Minibinder mutants against a ribosome recycling factor domain

The target is a ribosome recycling factor domain-containing protein from Agaricomycetes.

Target sequence: MKAAVEWFRKDCASAEARASGRVTPQLLSPVRVKIEGGEYRLEEVATVGVREGSTLLVTLFDESTMKAVESALYESKLPNIVPQRQDVRTIKIPIPKPTVEARQRLHTEAQRKAEDTRVQLRKQMQTSVKKGKFEKHSVELEEYQKLLDRSIEEVDKTLAQMKKVAGGK

Starting binder: PSEAEMRVAIRGAIEDRIRASPAIMIVVKARNPGASQEELNRLFEERFQRLLEGFIDAMKRILQ

Backbone model:
């Protein structure tokens, strides 16, 4: 199994959410806030909610950390976020719905990543077979191949779902 | 559970979340260099009580 497939599934779920326009607090999970020489996850210093399906609301536990949190949001690698201070402890982050062109680019990138993942999975299996050559039975090799086939099917199903989102309503 | 019981439980969960956060103690330590841990704990509690109602009001706006 496992770690590579789970990573890919998580990455695809994130991409599908972006392509579908769903907004969740996990969009801000990469944000790190620097306060007084320490570095903290955003959820350690604030709570993140979703309003009206498309806007993230960041509510600070301590209002005096506002400047540090704003800086972290601006310095993040997250595209298309424009933090807007609502009051002394609340930051509003509207998340725009992707255009048709942006959805198509996301689908194209997912196709490339899926192929890279398929290649990586096949390579990992080949390496494992070589390393386990003296310990492997034909049954164990068949189980690895079945796992690989199921993982590829999962990748293909995820791409098909993203294709519907990219081309549809 | 009644609506009143749910409100009490939600408020308690919010209080626990704020207390688990390092945010308030970071500010208290920065504003009071050299203070003992006993003094920092007292200042933390004072600041927590001052900030709590504002945070709960902000959360009500999100939940509505």

All structures and changes in binding here are computed, not measured.

1. Under the binder mutations Arg17 to Glu and Phe55 to Tyr, predicted affinity goes down sharply. Arg17 originally hydrogen-bonds to the backbone of target Glu43, while Phe55 lies against target Thr47, Thr59, Leu60 and Phe61. The mutant cannot be placed reliably, perhaps because Glu17 brings negative charge to an acidic patch. The starting design remains the template, the best design so far.

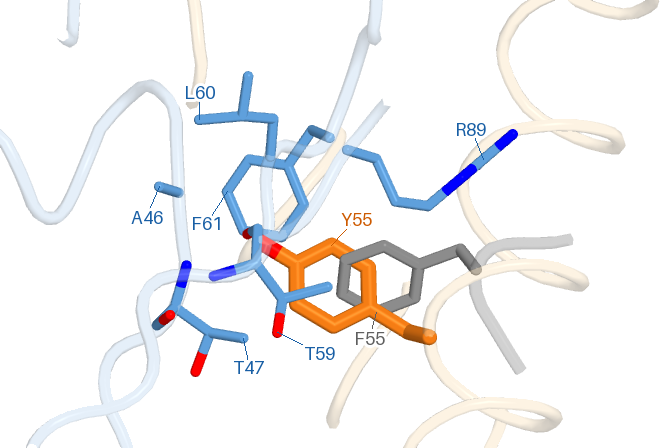
Phe55 to Tyr, overlaid on the template pose near target Thr47, Thr59 and Phe61, with the old side chain gray, the new orange and target residues blue. Dashes in these pictures mark polar contacts in a single prediction; the text goes by what most predictions agree on, which may be fewer bonds.

2. For the Ser21 to Phe and Arg61 to Ala mutant, predicted affinity falls far below the template's. The binder's loop residue Ser21 hydrogen-bonds to the backbone of target Glu44, and Arg61 forms a salt bridge with target Asp87. No dependable pose emerges; crowding at the loop or the missing charge could be responsible.

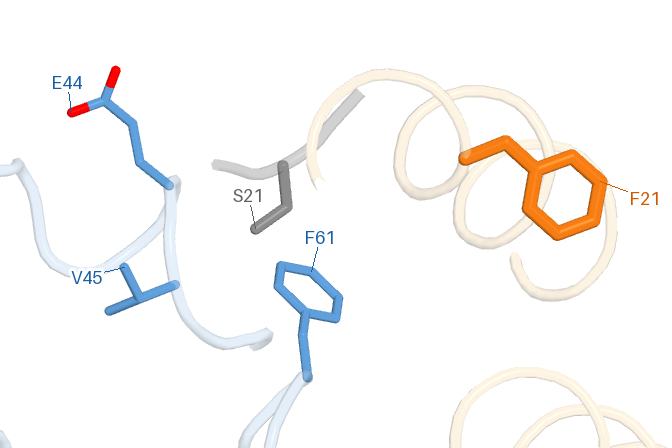
Ser21 to Phe, overlaid near target Glu44, Val45 and Phe61.

3. The predicted outcome of Ser21 to Pro and Phe55 to Arg is a large loss of target engagement. Proline cannot donate serine's hydrogen bond, and arginine would put a charge against target Phe61. Either could explain why the mutant finds no convincing position.

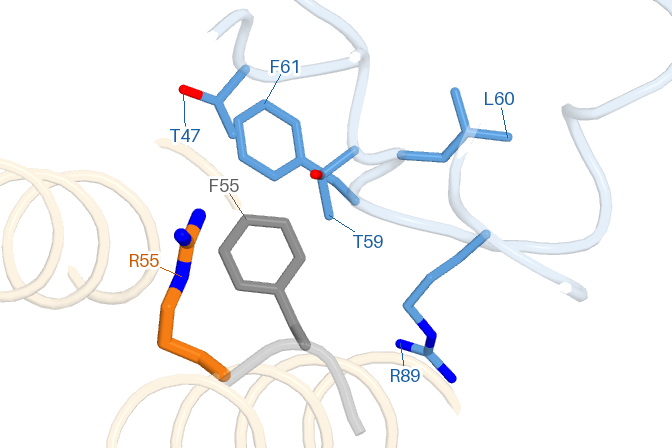
Phe55 to Arg, overlaid near target Thr47, Thr59 and Phe61.

4. The expected effect of Ile18 to Thr and Arg47 to Tyr is that binding gets much weaker. In the template, Ile18 rests on target Phe61 and Arg47 pairs with target Asp62. The mutant's pose is uncertain, but it plausibly sacrifices both hydrophobic contact and a salt bridge.

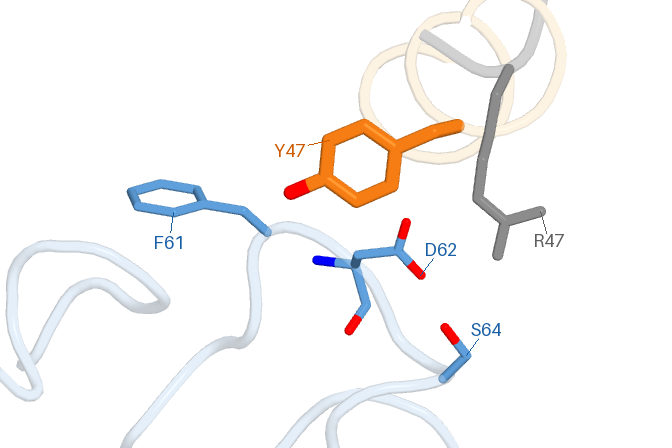
Arg47 to Tyr, overlaid near target Phe61, Asp62 and Ser64.

5. Under Phe55 to Leu and Met59 to Arg, modelled affinity drops steeply. Both original side chains extend from binder helix 3 onto target Thr47 and Thr59. Removing the ring and adding a charge may spoil this uncharged contact, though there is no trustworthy pose to confirm it.

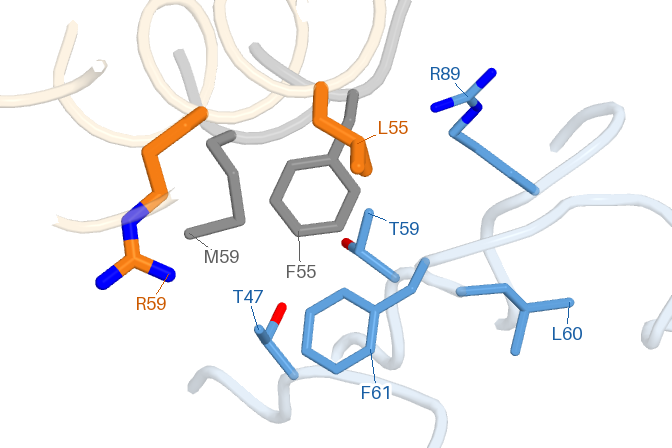
Phe55 to Leu and Met59 to Arg, with target Thr47, Thr59 and Phe61.

6. For the Arg17 to Gly and Ile24 to Lys mutant, computed affinity falls heavily, and placement is unreliable. Glycine removes the side chain reaching target Glu43 and Phe61 and may loosen binder helix 1. Lysine could in principle pair with target Asp62, which Ile24 contacts, but no rescue is evident.

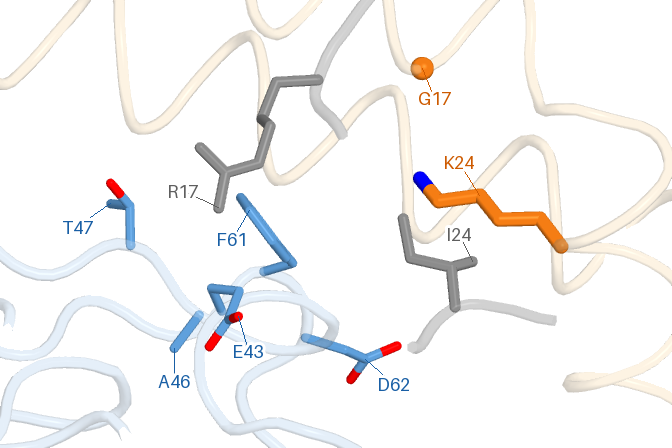
Arg17 to Gly and Ile24 to Lys, overlaid near target Glu43, Phe61 and Asp62.

7. The predicted outcome of Ile14 to Val and Phe55 to Tyr is improved engagement. Tyr55 keeps a ring against target Thr47, Thr59 and Phe61 and adds a hydrogen bond to that Thr47, suiting a partly polar surface. Val14 grazes the target, while binder Ala23, Val27 and Ala30 lose packing. Both mutations enter the template. Since Tyr55 is tolerated here, Glu17 is the likelier problem in mutant 1.

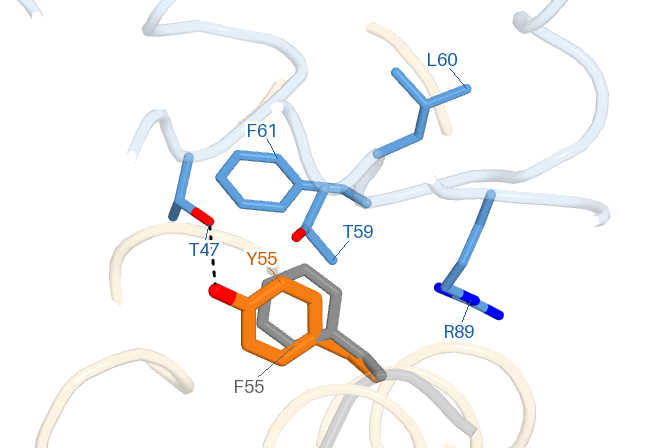
Phe55 to Tyr, with target Thr47, Thr59 and Phe61.

8. The expected effect of Gly54 to Glu and Arg61 to Pro is that binding gets neither stronger nor weaker. Glu54 gains a salt bridge to target Arg89 but approaches the like-charged target Glu63. Pro61 gives up a now marginal contact with target Asp87. These effects may cancel, and neither mutation is kept.

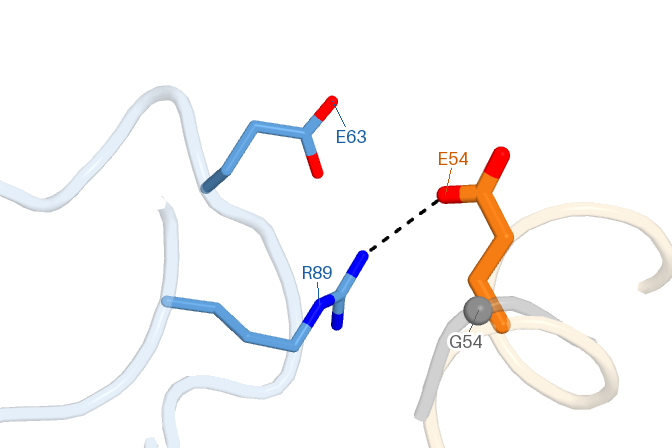
Gly54 to Glu, with target Glu63 and Arg89.

9. Under Arg17 to Lys and Tyr55 to Phe, predicted affinity holds steady. Both residues still contact target Phe61, but hydrogen bonds to target Thr47 and the backbone of target Glu43 and Ala46 disappear. Added packing by binder Ala23, Val27 and Ala30 may compensate. The template stands.

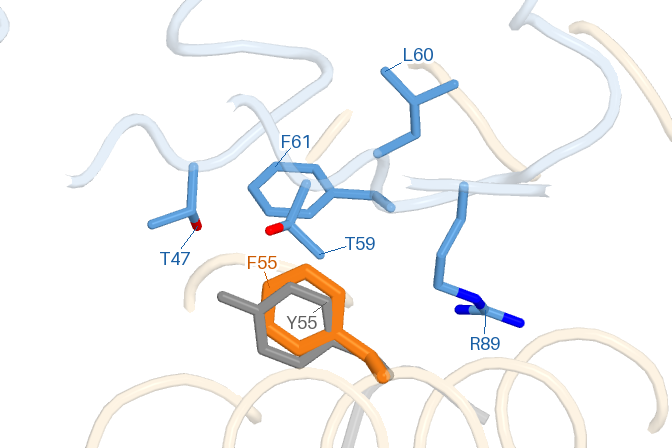
Tyr55 to Phe, with target Thr47, Leu60 and Phe61.

10. For the Ala30 to Val and Arg31 to Tyr mutant, modelled affinity stays level. On binder helix 2, Val30 makes fuller contact with target Glu36 and Val27 settles against target Ser64, which Tyr31, like the arginine, only brushes. This extra packing seems to matter little, and the pair is dropped.

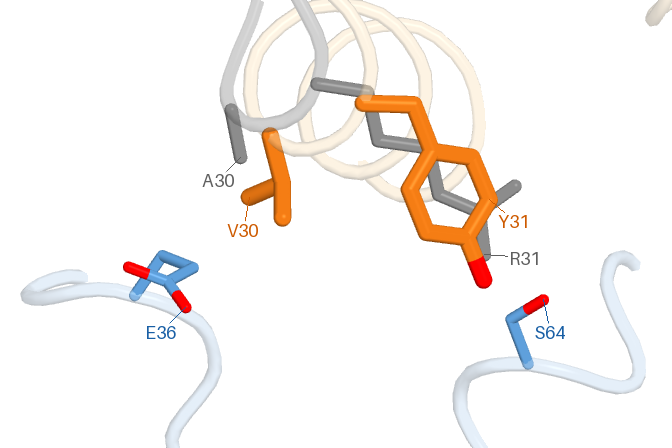
Ala30 to Val and Arg31 to Tyr, with target Glu36 and Ser64.

11. The computed outcome of Ser21 to Trp and Leu51 to Glu is a severe loss of engagement, with no reliable pose. Tryptophan is probably too large for serine's place beside target Glu44 and Phe61. Glu51 also puts an acid where leucine meets target Asp62, so this mutant alone cannot assign blame.

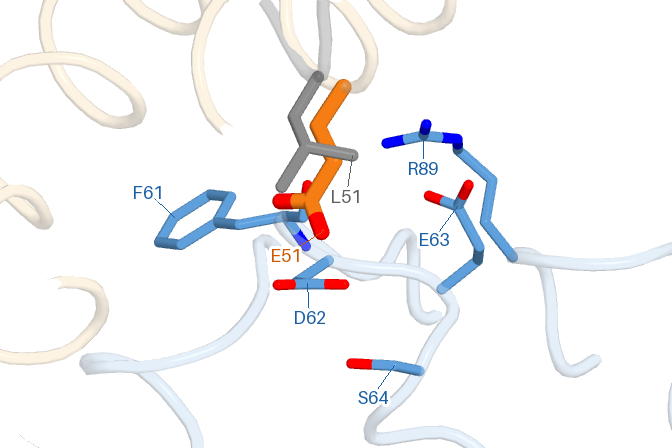
Leu51 to Glu, overlaid near target Asp62, Glu63 and Arg89.

12. The expected effect of Val27 to Ser and Leu51 to Glu is that binding gets stronger. Glu51 retains leucine's contact with target Asp62, hydrogen-bonds to the backbone of target Glu63 and forms a salt bridge with target Arg89, apparently outweighing repulsion from those acids. Ser27 touches the target as lightly as valine does, and binder Ile24 gains packing on target Asp62. Both mutations join the template, and suspicion in mutant 11 shifts to Trp21.

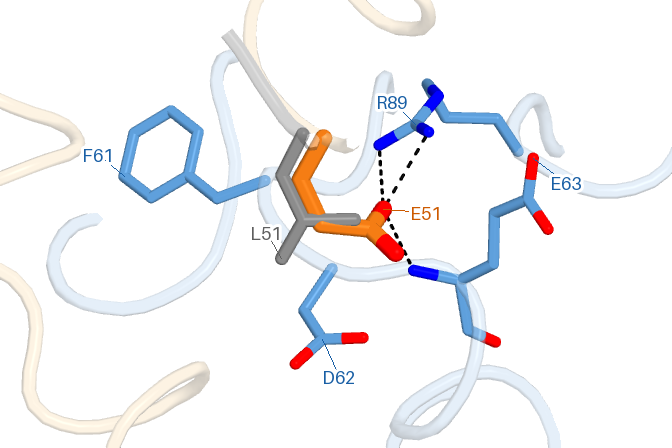
Leu51 to Glu, with target Asp62, Glu63 and Arg89.

13. Under Arg17 to Leu and Met59 to Leu, predicted affinity goes down greatly, and the pose becomes uncertain. Leu17 cannot reproduce arginine's hydrogen bonds to the backbone of target Glu43 and Ala46. Branched Leu59 may also fit target Thr59 less well than flexible methionine.

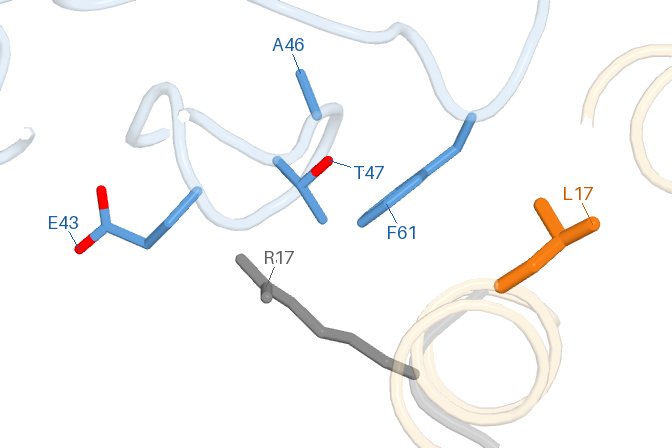
Arg17 to Leu, overlaid near target Glu43, Ala46 and Phe61.

14. For the Val14 to Ile and Ser27 to Val mutant, computed affinity stays about level, leaving the template unchanged. Ile14 makes no consistent contact, and Val27 leans on target Asp62. Binder Pro22 and Ala30 gain packing, while Arg17 loses its bond to target Ala46. That these reversions cost so little suggests Tyr55 and Glu51 account for the earlier gains.

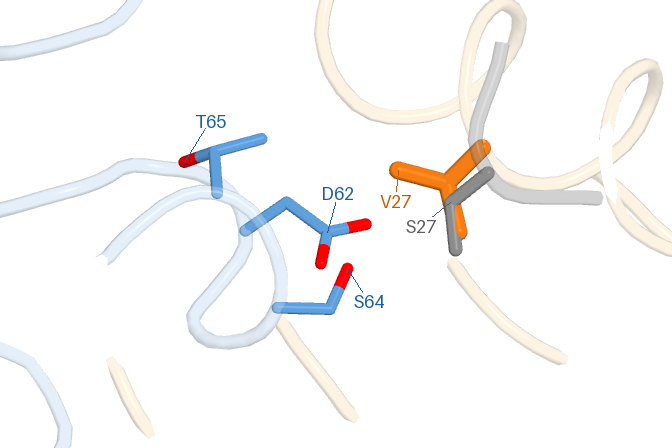
Ser27 to Val, with target Asp62, Ser64 and Thr65.

15. The predicted outcome of Ser21 to Tyr and Arg47 to Asn is much poorer engagement. A bulky ring again replaces the serine bonded to target Glu44, and short, neutral asparagine cannot keep the salt bridge to target Asp62. With no credible pose, either remains a possible cause.

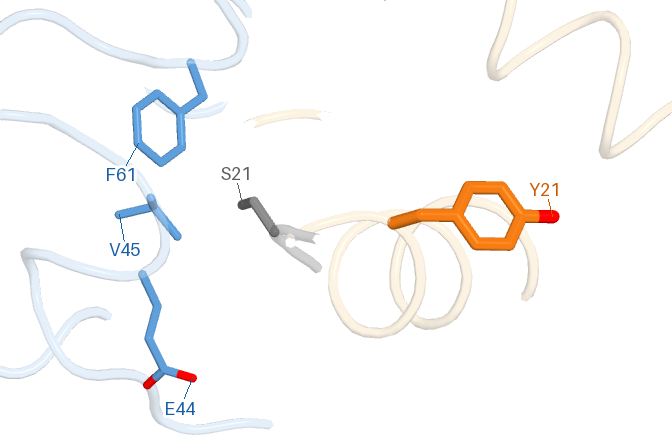
Ser21 to Tyr, overlaid near target Glu44, Val45 and Phe61.

16. The expected effect of Pro22 to Asn and Gly54 to Ser is that binding gets far weaker. Pro22 sits against target Tyr40 and may stiffen the start of binder helix 2, whereas Gly54 only skims target Arg89. The mutant has no settled pose, but tolerance of Glu54 in mutant 8 points tentatively to the lost proline.

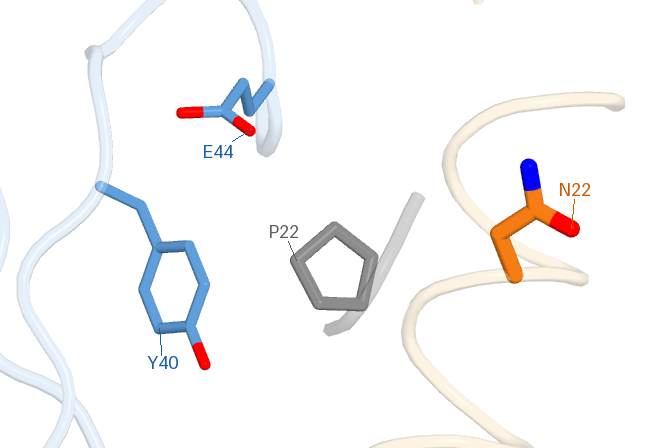
Pro22 to Asn, overlaid near target Tyr40 and Glu44.

17. Under Arg17 to Leu and Arg47 to Gln, modelled affinity plunges, and no reliable complex is found. The mutations remove positive charges facing an acidic surface, presumably along with the bonds to target Glu43, Ala46 and Asp62.

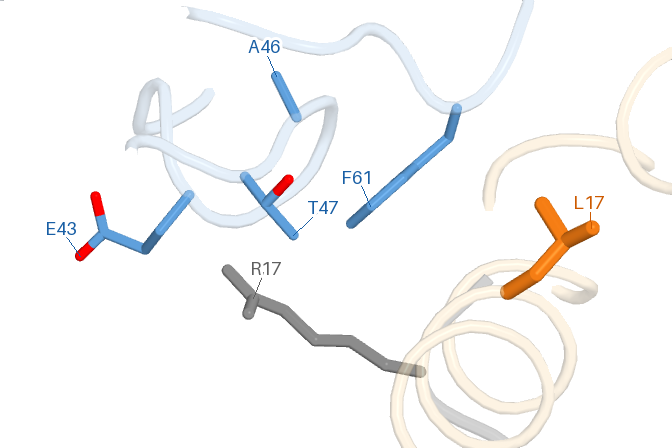
Arg17 to Leu, overlaid near target Glu43, Ala46 and Thr47.

18. For the Val14 to Ile and Lys60 to Val mutant, predicted affinity rises above the template's. Ile14 now rests against target Phe61, which the shorter valine scarcely reaches. Binder position 60 has no lasting target contact before or after, and Ile14 lacks this packing in mutant 14, so contacts explain the gain only partly. Both mutations are kept.

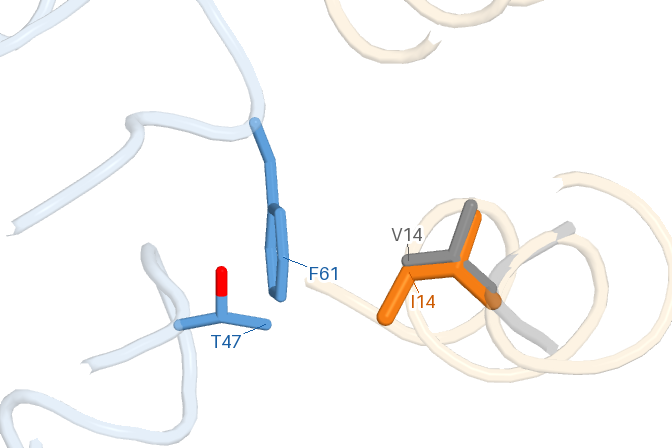
Val14 to Ile, with target Thr47 and Phe61.

Mutant 18 is the best overall, with a confidently modelled interface and predicted binding far better than the start's. Its net mutations are Val27 to Ser, Leu51 to Glu, Phe55 to Tyr and Lys60 to Val.

Final binder: PSEAEMRVAIRGAIEDRIRASPAIMISVKARNPGASQEELNRLFEERFQRELEGYIDAMVRILQ

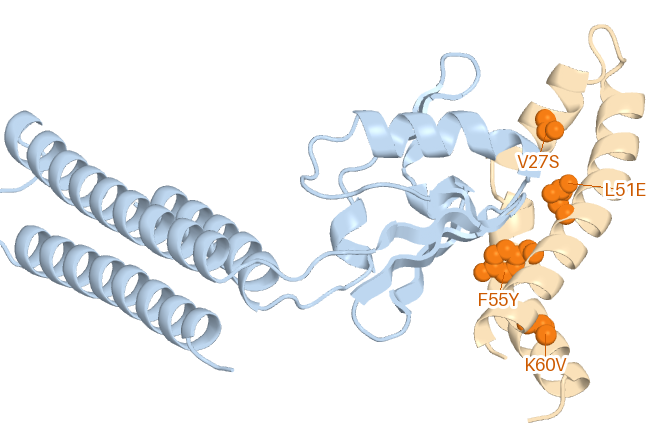
The final complex, with the target pale blue, the binder pale orange and side chains that differ from the start as orange spheres.

The predictions favor a binder that surrounds target Phe61, here with Ile14, Arg17, Ile18, Ser21 and Tyr55, while hydrogen-bonding to the nearby target backbone. Binder position 17 suits a long, positive side chain, position 21 a small hydrogen-bond donor, and position 55 an aromatic ring, with tyrosine able to bond to target Thr47. Around this core, they favor binder Glu51 reaching target Arg89, Arg47 paired with target Asp62, Pro22 on target Tyr40 and Met59 on target Thr59. Binder positions 27, 30, 31 and 61 appear more forgiving.

The predictions disfavor bulky rings or proline at binder position 21, acidic or uncharged residues at 17, nonaromatic residues at 55 and removal of the charge at 47. Because every mutant carries paired mutations, these preferences for single positions remain inferences.